Mutating a minibinder against a NUDIX domain protein

The target is a NUDIX domain protein from Alphaproteobacteria.

Target sequence: MPKPVDPVEQSAALAWRRKKKRGLEYLLVTSRDTGRWVLPKGYVADGHTPPSSAAKEAWEEAGIRGEIADREIGRYCYRKLEIKGGGTLNVAVFPLKVAELADSWPEKSQRTRKWMDPEAAAKAVAEPELKTLLAAFARQFAETD

Starting binder: NEEEEKEILLQEFYQLVEYVFEEGKFKNEEQREIFRKVARAINELIQKDIEKFTPEIFKILIEGIKIFLQ

In silico complex, binder last:
Amino acid sequence: MPKPVDPVEQSAALAWRRKKKRGLEYLLVTSRDTGRWVLPKGYVADGHTPPSSAAKEAWEEAGIRGEIADREIGRYCYRKLEIKGGGTLNVAVFPLKVAELADSWPEKSQRTRKWMDPEAAAKAVAEPELKTLLAAFARQFAETD
Amino acid sequence: NEEEEKEILLQEFYQLVEYVFEEGKFKNEEQREIFRKVARAINELIQKDIEKFTPEIFKILIEGIKIFLQ
Repeated sequence: MPKPVDPVEQSAALAWRRKKKRGLEYLLVTSRDTGRWVLPKGYVADGHTPPSSAAKEAWEEAGIRGEIADREIGRYCYRKLEIKGGGTLNVAVFPLKVAELADSWPEKSQRTRKWMDPEAAAKAVAEPELKTLLAAFARQFAETD
Repeated sequence: NEEEEKEILLQEFYQLVEYVFEEGKFKNEEQREIFRKVARAINELIQKDIEKFTPEIFKILIEGIKIFLQ
């Protein structure tokens, strides 16, 4: 029997590539409101697993096609506004090995996407736990190669 | 401490902007677009010079944004 998994409210794709000279890079997107850098993410869609939903968001928000991992590498959280009921919302993060970027995708007119090295990506995102997770994944990569 | 308070308020600012952008009461699409442009300009300043943002500045921004929830 596989281990039970905690309920996941949202899932996100950590889209990555490895360039021989530049090393590991992450693809981030801008939010539609402030234009801040975020991972593609959303509530887990009906009929999807958390990783397949994250892959769906990666396609819709950033035009990403690739192979998403079936195990999360970690989570980050944020407090929900009191008007939305308060409490804490968890986002499970799944690495996605990018195979290609489309030239046309559903949210192209609303968002910008950009490749960043892990240090730049960690500085660009706002959530402290996400910064830690991005750095940790990069360290894990260096240790295995 | 001030660093931790700024972090909490920054997260609240981002979440509130997102909520108002999606659910807020705007007279028309032009007003909503102006809100978005102002929010983007503020975020650009945050990204360039977070050290000049104090907890008090974030509190003022948050209170101003809440006006759109009425």

All structures and binding effects here are computed, not measured.

The first design makes Y14Q, E22S and N43D in the starting binder, the initial baseline. On helix 1, binder Y14 lies against target T34, R36 and A126, and binder E22 grazes target R32. On helix 2, binder N43 touches target T34 and R36 and hydrogen-bonds to the T34 backbone. Per the model, the mutations probably lower affinity sharply. No reliable complex emerges, perhaps because a broad aromatic surface and a hydrogen-bond donor disappear together.

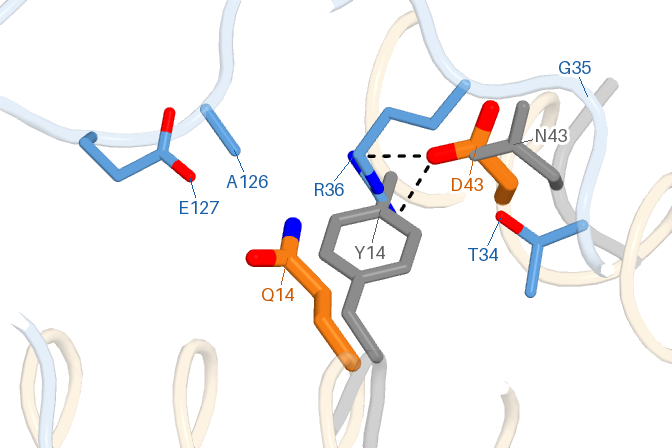
Y14Q and N43D beside target T34, R36 and A126, with old side chains gray, new ones orange and target residues blue. Dashes in these pictures mark polar contacts in a single prediction; some don't hold up in repeat predictions, and the text doesn't count them.

R36A, R40E and N43H alter helix 2. Binder R36 touches target D33, binder R40 hydrogen-bonds to the target backbone from S31 to D33, and binder N43 holds target T34. In this variant, the binder's predicted hold is much weaker. Its placement is uncertain; exchanging positive charge for negative near target D33 plausibly contributes.

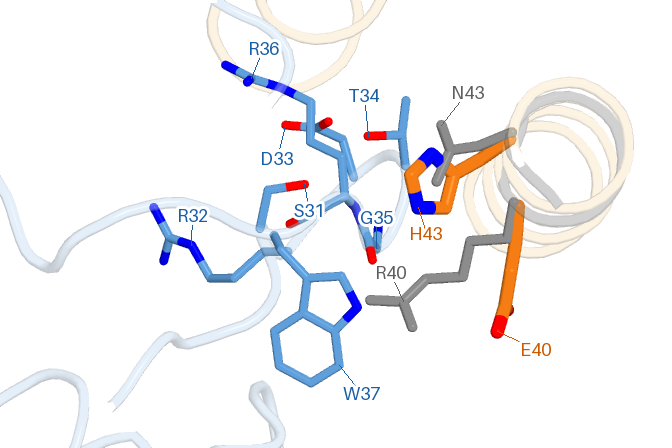
N43H and R40E, overlaid on the baseline complex, near target S31 through W37.

Y14T shortens the binder side chain covering target T34, R36 and A126, while L69F enlarges a helix 3 residue that skims target I83. With both introduced, predicted affinity falls steeply. There is no dependable binding mode, possibly because threonine cannot span the surface that tyrosine covers.

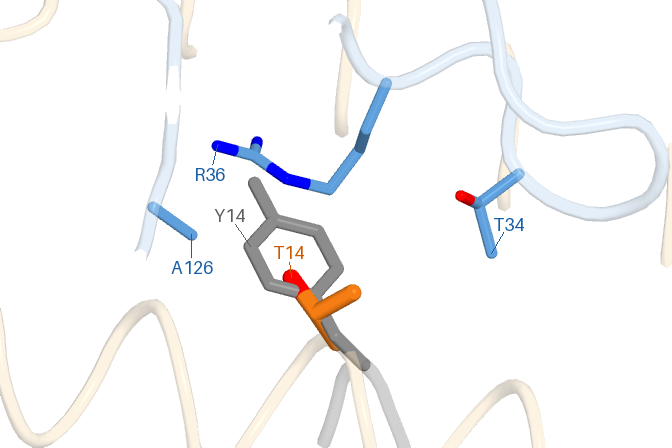
Y14T with target T34, R36 and A126.

Next come Q11L, L16V and I34E. On helix 1, binder Q11 hydrogen-bonds to the target A126 backbone and binder L16 touches target L81; binder I34, on helix 2, has no lasting target contact. This variant is predicted to be a stronger binder than the baseline, and all three mutations carry forward. Binder L11 rests against target A126 and E127, and binder V16 still meets target L81, although binder R40 loses its bond to the target R32 backbone. Nonpolar packing at position 11 may outweigh the lost hydrogen bonds, but its effect is not isolated.

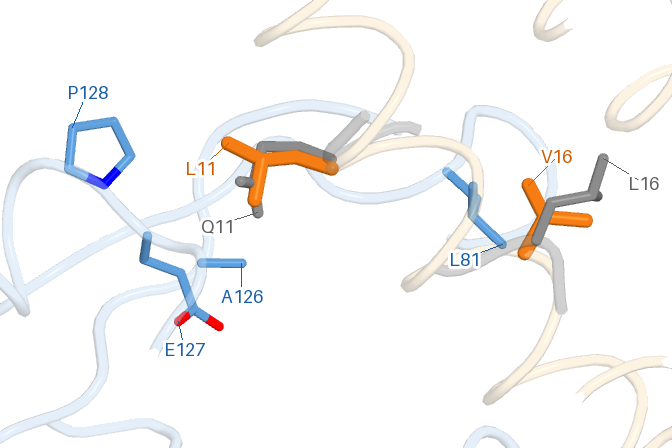
Q11L and L16V with target L81, A126, E127 and P128.

Y14M replaces the binder's ring over target T34, R36 and A126, and E22V replaces a glutamate that now forms a salt bridge with target R32. In the model, the pair probably leaves the binder binding far less tightly. No convincing complex forms. Flexible methionine may be a poor substitute for a flat ring, and valine cannot pair with arginine's charge.

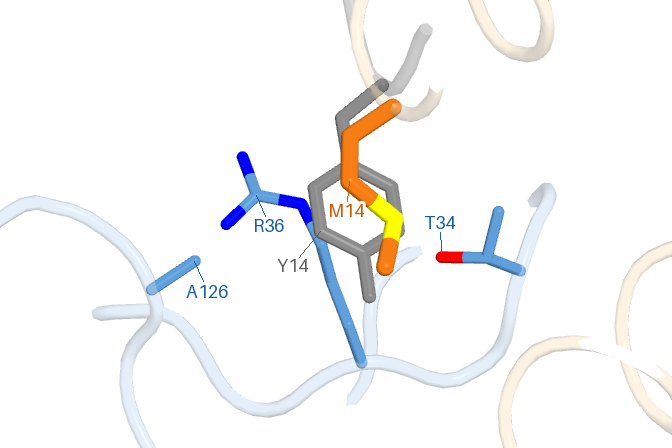
Y14M with target T34, R36 and A126.

Y14E and Y19K put charges in place of helix 1 tyrosines, the first touching target T34, R36 and A126, the second target L81, I83 and K84. Once they are made, the modelled interaction is severely undermined. Binder E14 hydrogen-bonds to target S31 and T34 and forms a salt bridge with target R36, while binder K19 bonds to the target I83 backbone. However, binder positions 16 and 19 lose target L81, and binder E22 loses its bridge to target R32. The new polar contacts probably do not repay the lost aromatic packing and the cost of stripping water from charges.

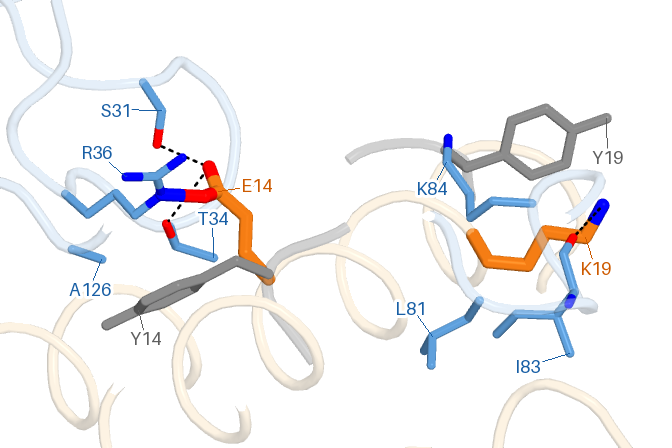
Y14E and Y19K with target S31, T34, R36, L81, I83 and K84.

E22Q and R40Q neutralize the binder glutamate paired with target R32 and the binder arginine resting on target T34. Per the model, they probably lower affinity. Binder Q40 still touches target T34, but binder Q22 finds no stable partner, so the missing salt bridge is a plausible cause.

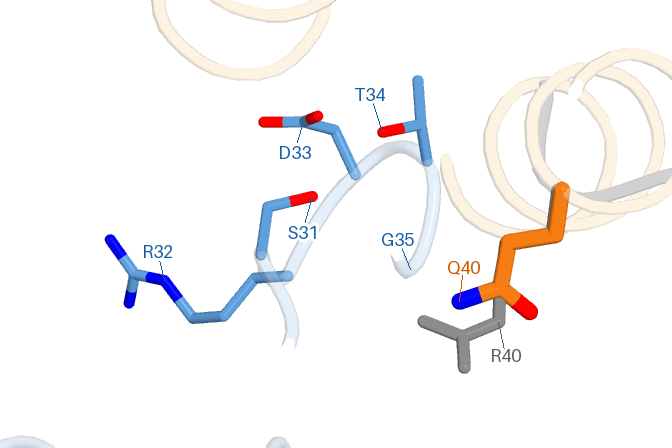
R40Q beside target S31 through G35.

L11Q restores glutamine where leucine meets target A126 and E127, and R36K replaces the binder arginine now bonded to the target R32 backbone. In this variant, the computed hold on the target is much weaker. Both new side chains make only glancing contact, though binder R40 gains bonds to the backbone of target R32 and D33. Lysine keeps the charge but may lack arginine's reach, and glutamine seems to pack less well than leucine.

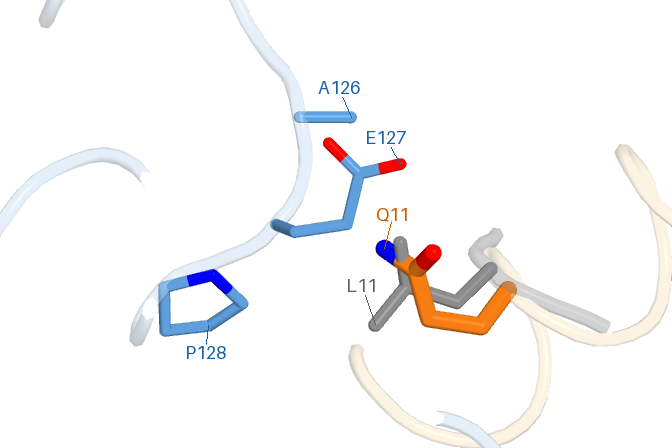
L11Q with target A126, E127 and P128.

Another design combines L11Q, again at target A126 and E127, with F21L and N28S. Binder F21, on helix 1, leans on target D33, and binder loop residue N28 has no persistent target contact. With these introduced, predicted affinity drops sharply. Binder Q11 retains only target E127, and binder L21 still touches target D33. Binder Q15, V17 and E22 lose their contacts with target Y78, D33 and R32, respectively, suggesting that helix 1 sits less snugly.

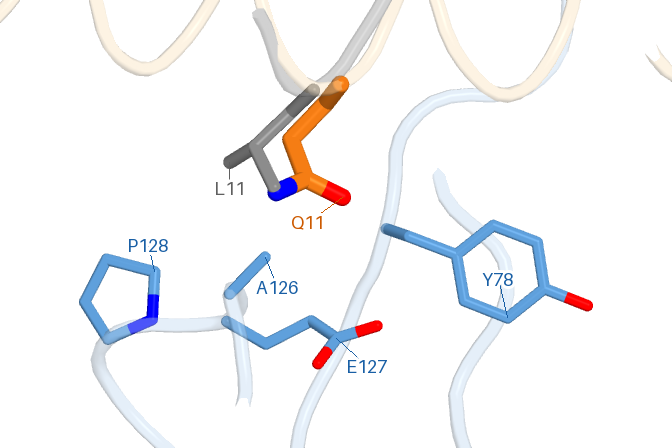
L11Q with target Y78, A126, E127 and P128.

V17A trims a helix 1 residue lying against target D33 and T34, and I50L changes a binder loop residue with no regular target contact. This variant is predicted to bind more strongly than the baseline and replaces it. Binder A17 only brushes those target residues, while binder A39 now meets target T34 and binder R40 bonds to the target S31 backbone. The smaller side chain may let this target loop settle against helix 2, though I50L could also contribute.

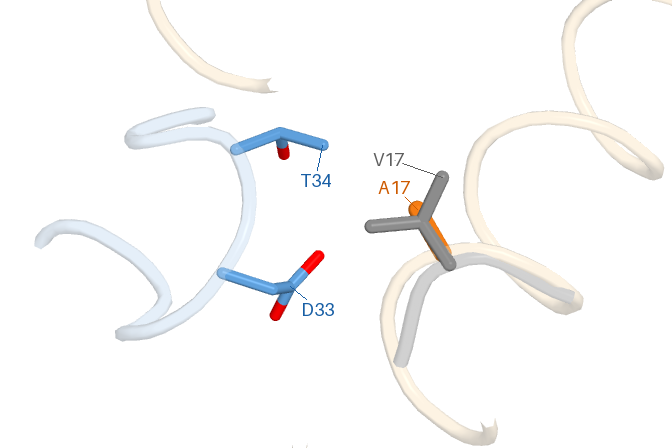
V17A with target D33 and T34.

F13Y, Y14G and Y19V all fall on helix 1. Binder F13 grazes target T34, binder Y14 covers target T34, R36 and A126, and binder Y19 covers target L81, I83 and K84. The computed result is probably much looser binding. Binder Y13 and V19 keep the same neighbors, but binder G14 scarcely reaches the target. Binder E18 loses its baseline salt bridge to target K41 and sits near the like-charged target D33. Removing the ring, with glycine's poor helix propensity, likely outweighs gains such as a bridge from binder E23 to target K84.

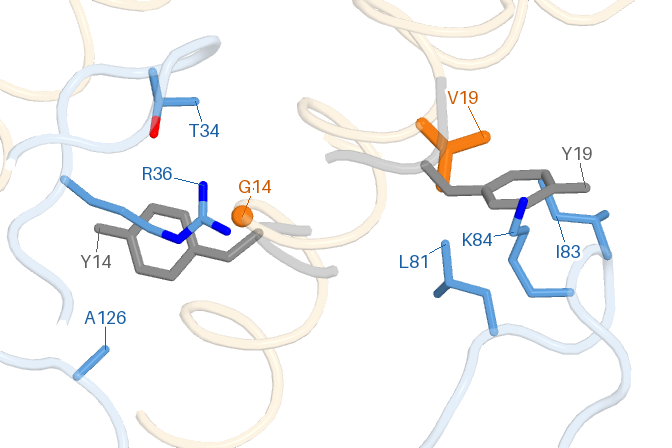
Y19V and Y14G with target T34, R36, L81, I83, K84 and A126.

R36I, R40D and N43L replace the helix 2 side chains that bond to the target backbone at R32, S31 and T34, respectively. Once they are made, the predicted interaction is greatly weakened. The binder cannot be placed reliably, plausibly because none of the new side chains can donate a hydrogen bond.

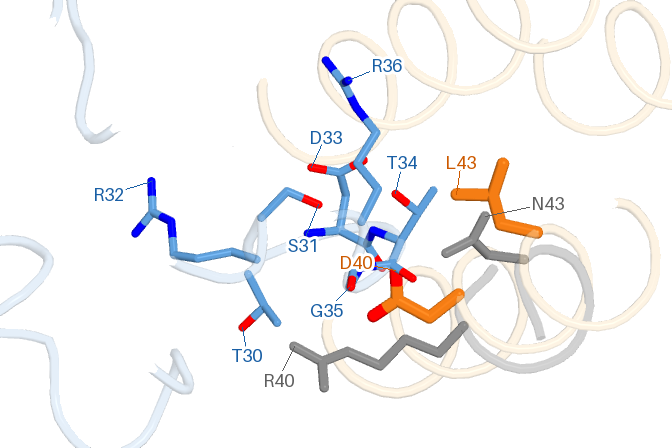
R40D and N43L, overlaid on the baseline complex, near target T30 through R36.

L11F and E18W enlarge the binder leucine at target A126 and E127 and the binder glutamate paired with target K41. Per the model, they probably reduce affinity greatly. Binder F11 touches target Y78 and E127 but leaves A126, and binder W18 contacts target D33, partly through a backbone hydrogen bond. The lost salt bridge, the extra bulk or both may be responsible.

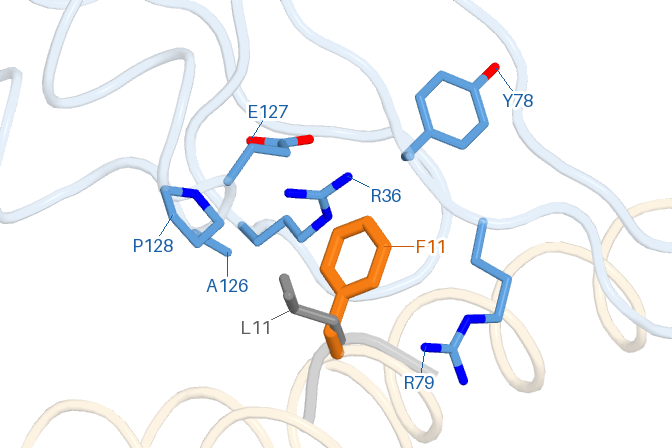
L11F with target Y78, A126 and E127.

Y14F removes the hydroxyl from the binder ring at target T34, R36 and A126. Alongside it, E18I and R36K change the binder's partners for target K41 and the target R32 backbone. In this variant, the predicted hold is far weaker. No trustworthy arrangement emerges, so keeping the ring appears insufficient when these polar groups change; the hydroxyl's own role is unresolved.

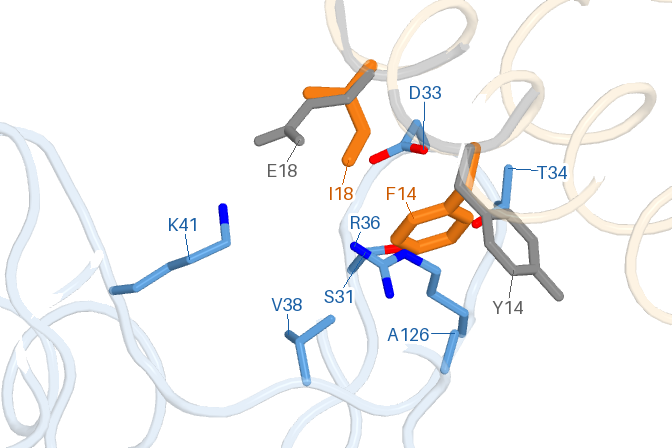
Y14F and E18I, overlaid on the baseline complex, near target D33, T34, R36, K41 and A126.

A17G removes the binder methyl group near target D33 and T34, while E18R and E22K reverse the charges facing target K41 and R32. With these introduced, computed affinity falls heavily. The complex is poorly defined, probably reflecting repulsion where there were salt bridges, and perhaps a less stable helix.

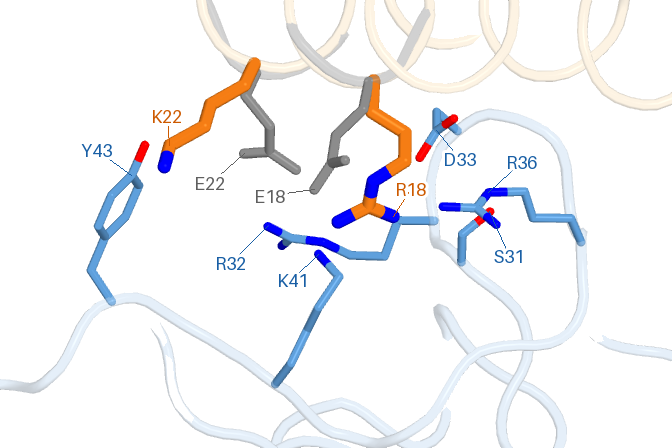
E18R and E22K, overlaid on the baseline complex, near target R32, D33 and K41.

A17N, Y19T and E22F replace the binder alanine near target D33 and T34, the tyrosine on target L81, I83 and K84, and the glutamate paired with target R32. This variant is predicted to be a much weaker binder than the baseline. No reliable contacts are available to explain this, though crowding at position 17, reduced packing and the lost charge pair are all candidates.

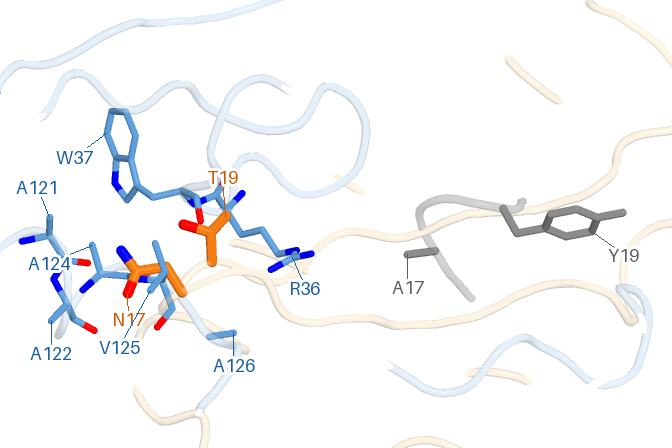
Y19T and A17N, overlaid on the baseline complex, with target R36, W37, V125 and A126.

The best design carries Q11L, L16V, V17A, I34E and I50L. It has a confidently modelled interface and is predicted to bind far better than the start.

Final binder: NEEEEKEILLLEFYQVAEYVFEEGKFKNEEQREEFRKVARAINELIQKDLEKFTPEIFKILIEGIKIFLQ

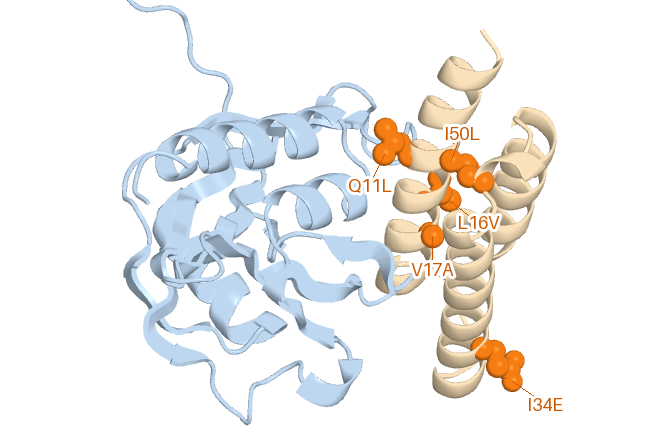
The final complex, with the target pale blue, the binder pale orange and side chains that differ from the start as orange spheres.

Because mutations come in groups, preferences at single positions are inferences. On binder helix 1, the predictions favor a medium-sized nonpolar leucine at 11 against target A126 and E127, tyrosine at 14 over target T34, R36 and A126, and tyrosine at 19 against target L81, I83 and K84. They also favor a small alanine at 17 and glutamates at 18 and 22 to pair with target K41 and R32. Binder Q15, never varied, meets target Y78 and R79, and binder F21 covers target R32 and D33.

On binder helix 2, the predictions favor the hydrogen-bond donors R36, R40 and N43 along the target backbone from S31 to T34, with binder A39 close against target T34. They disfavor designs that replace either interface tyrosine, neutralize or reverse those glutamates, or swap the helix 2 donors for acidic or nonpolar side chains. New polar contacts alone are no sign of better predicted binding when they come at the expense of this packing.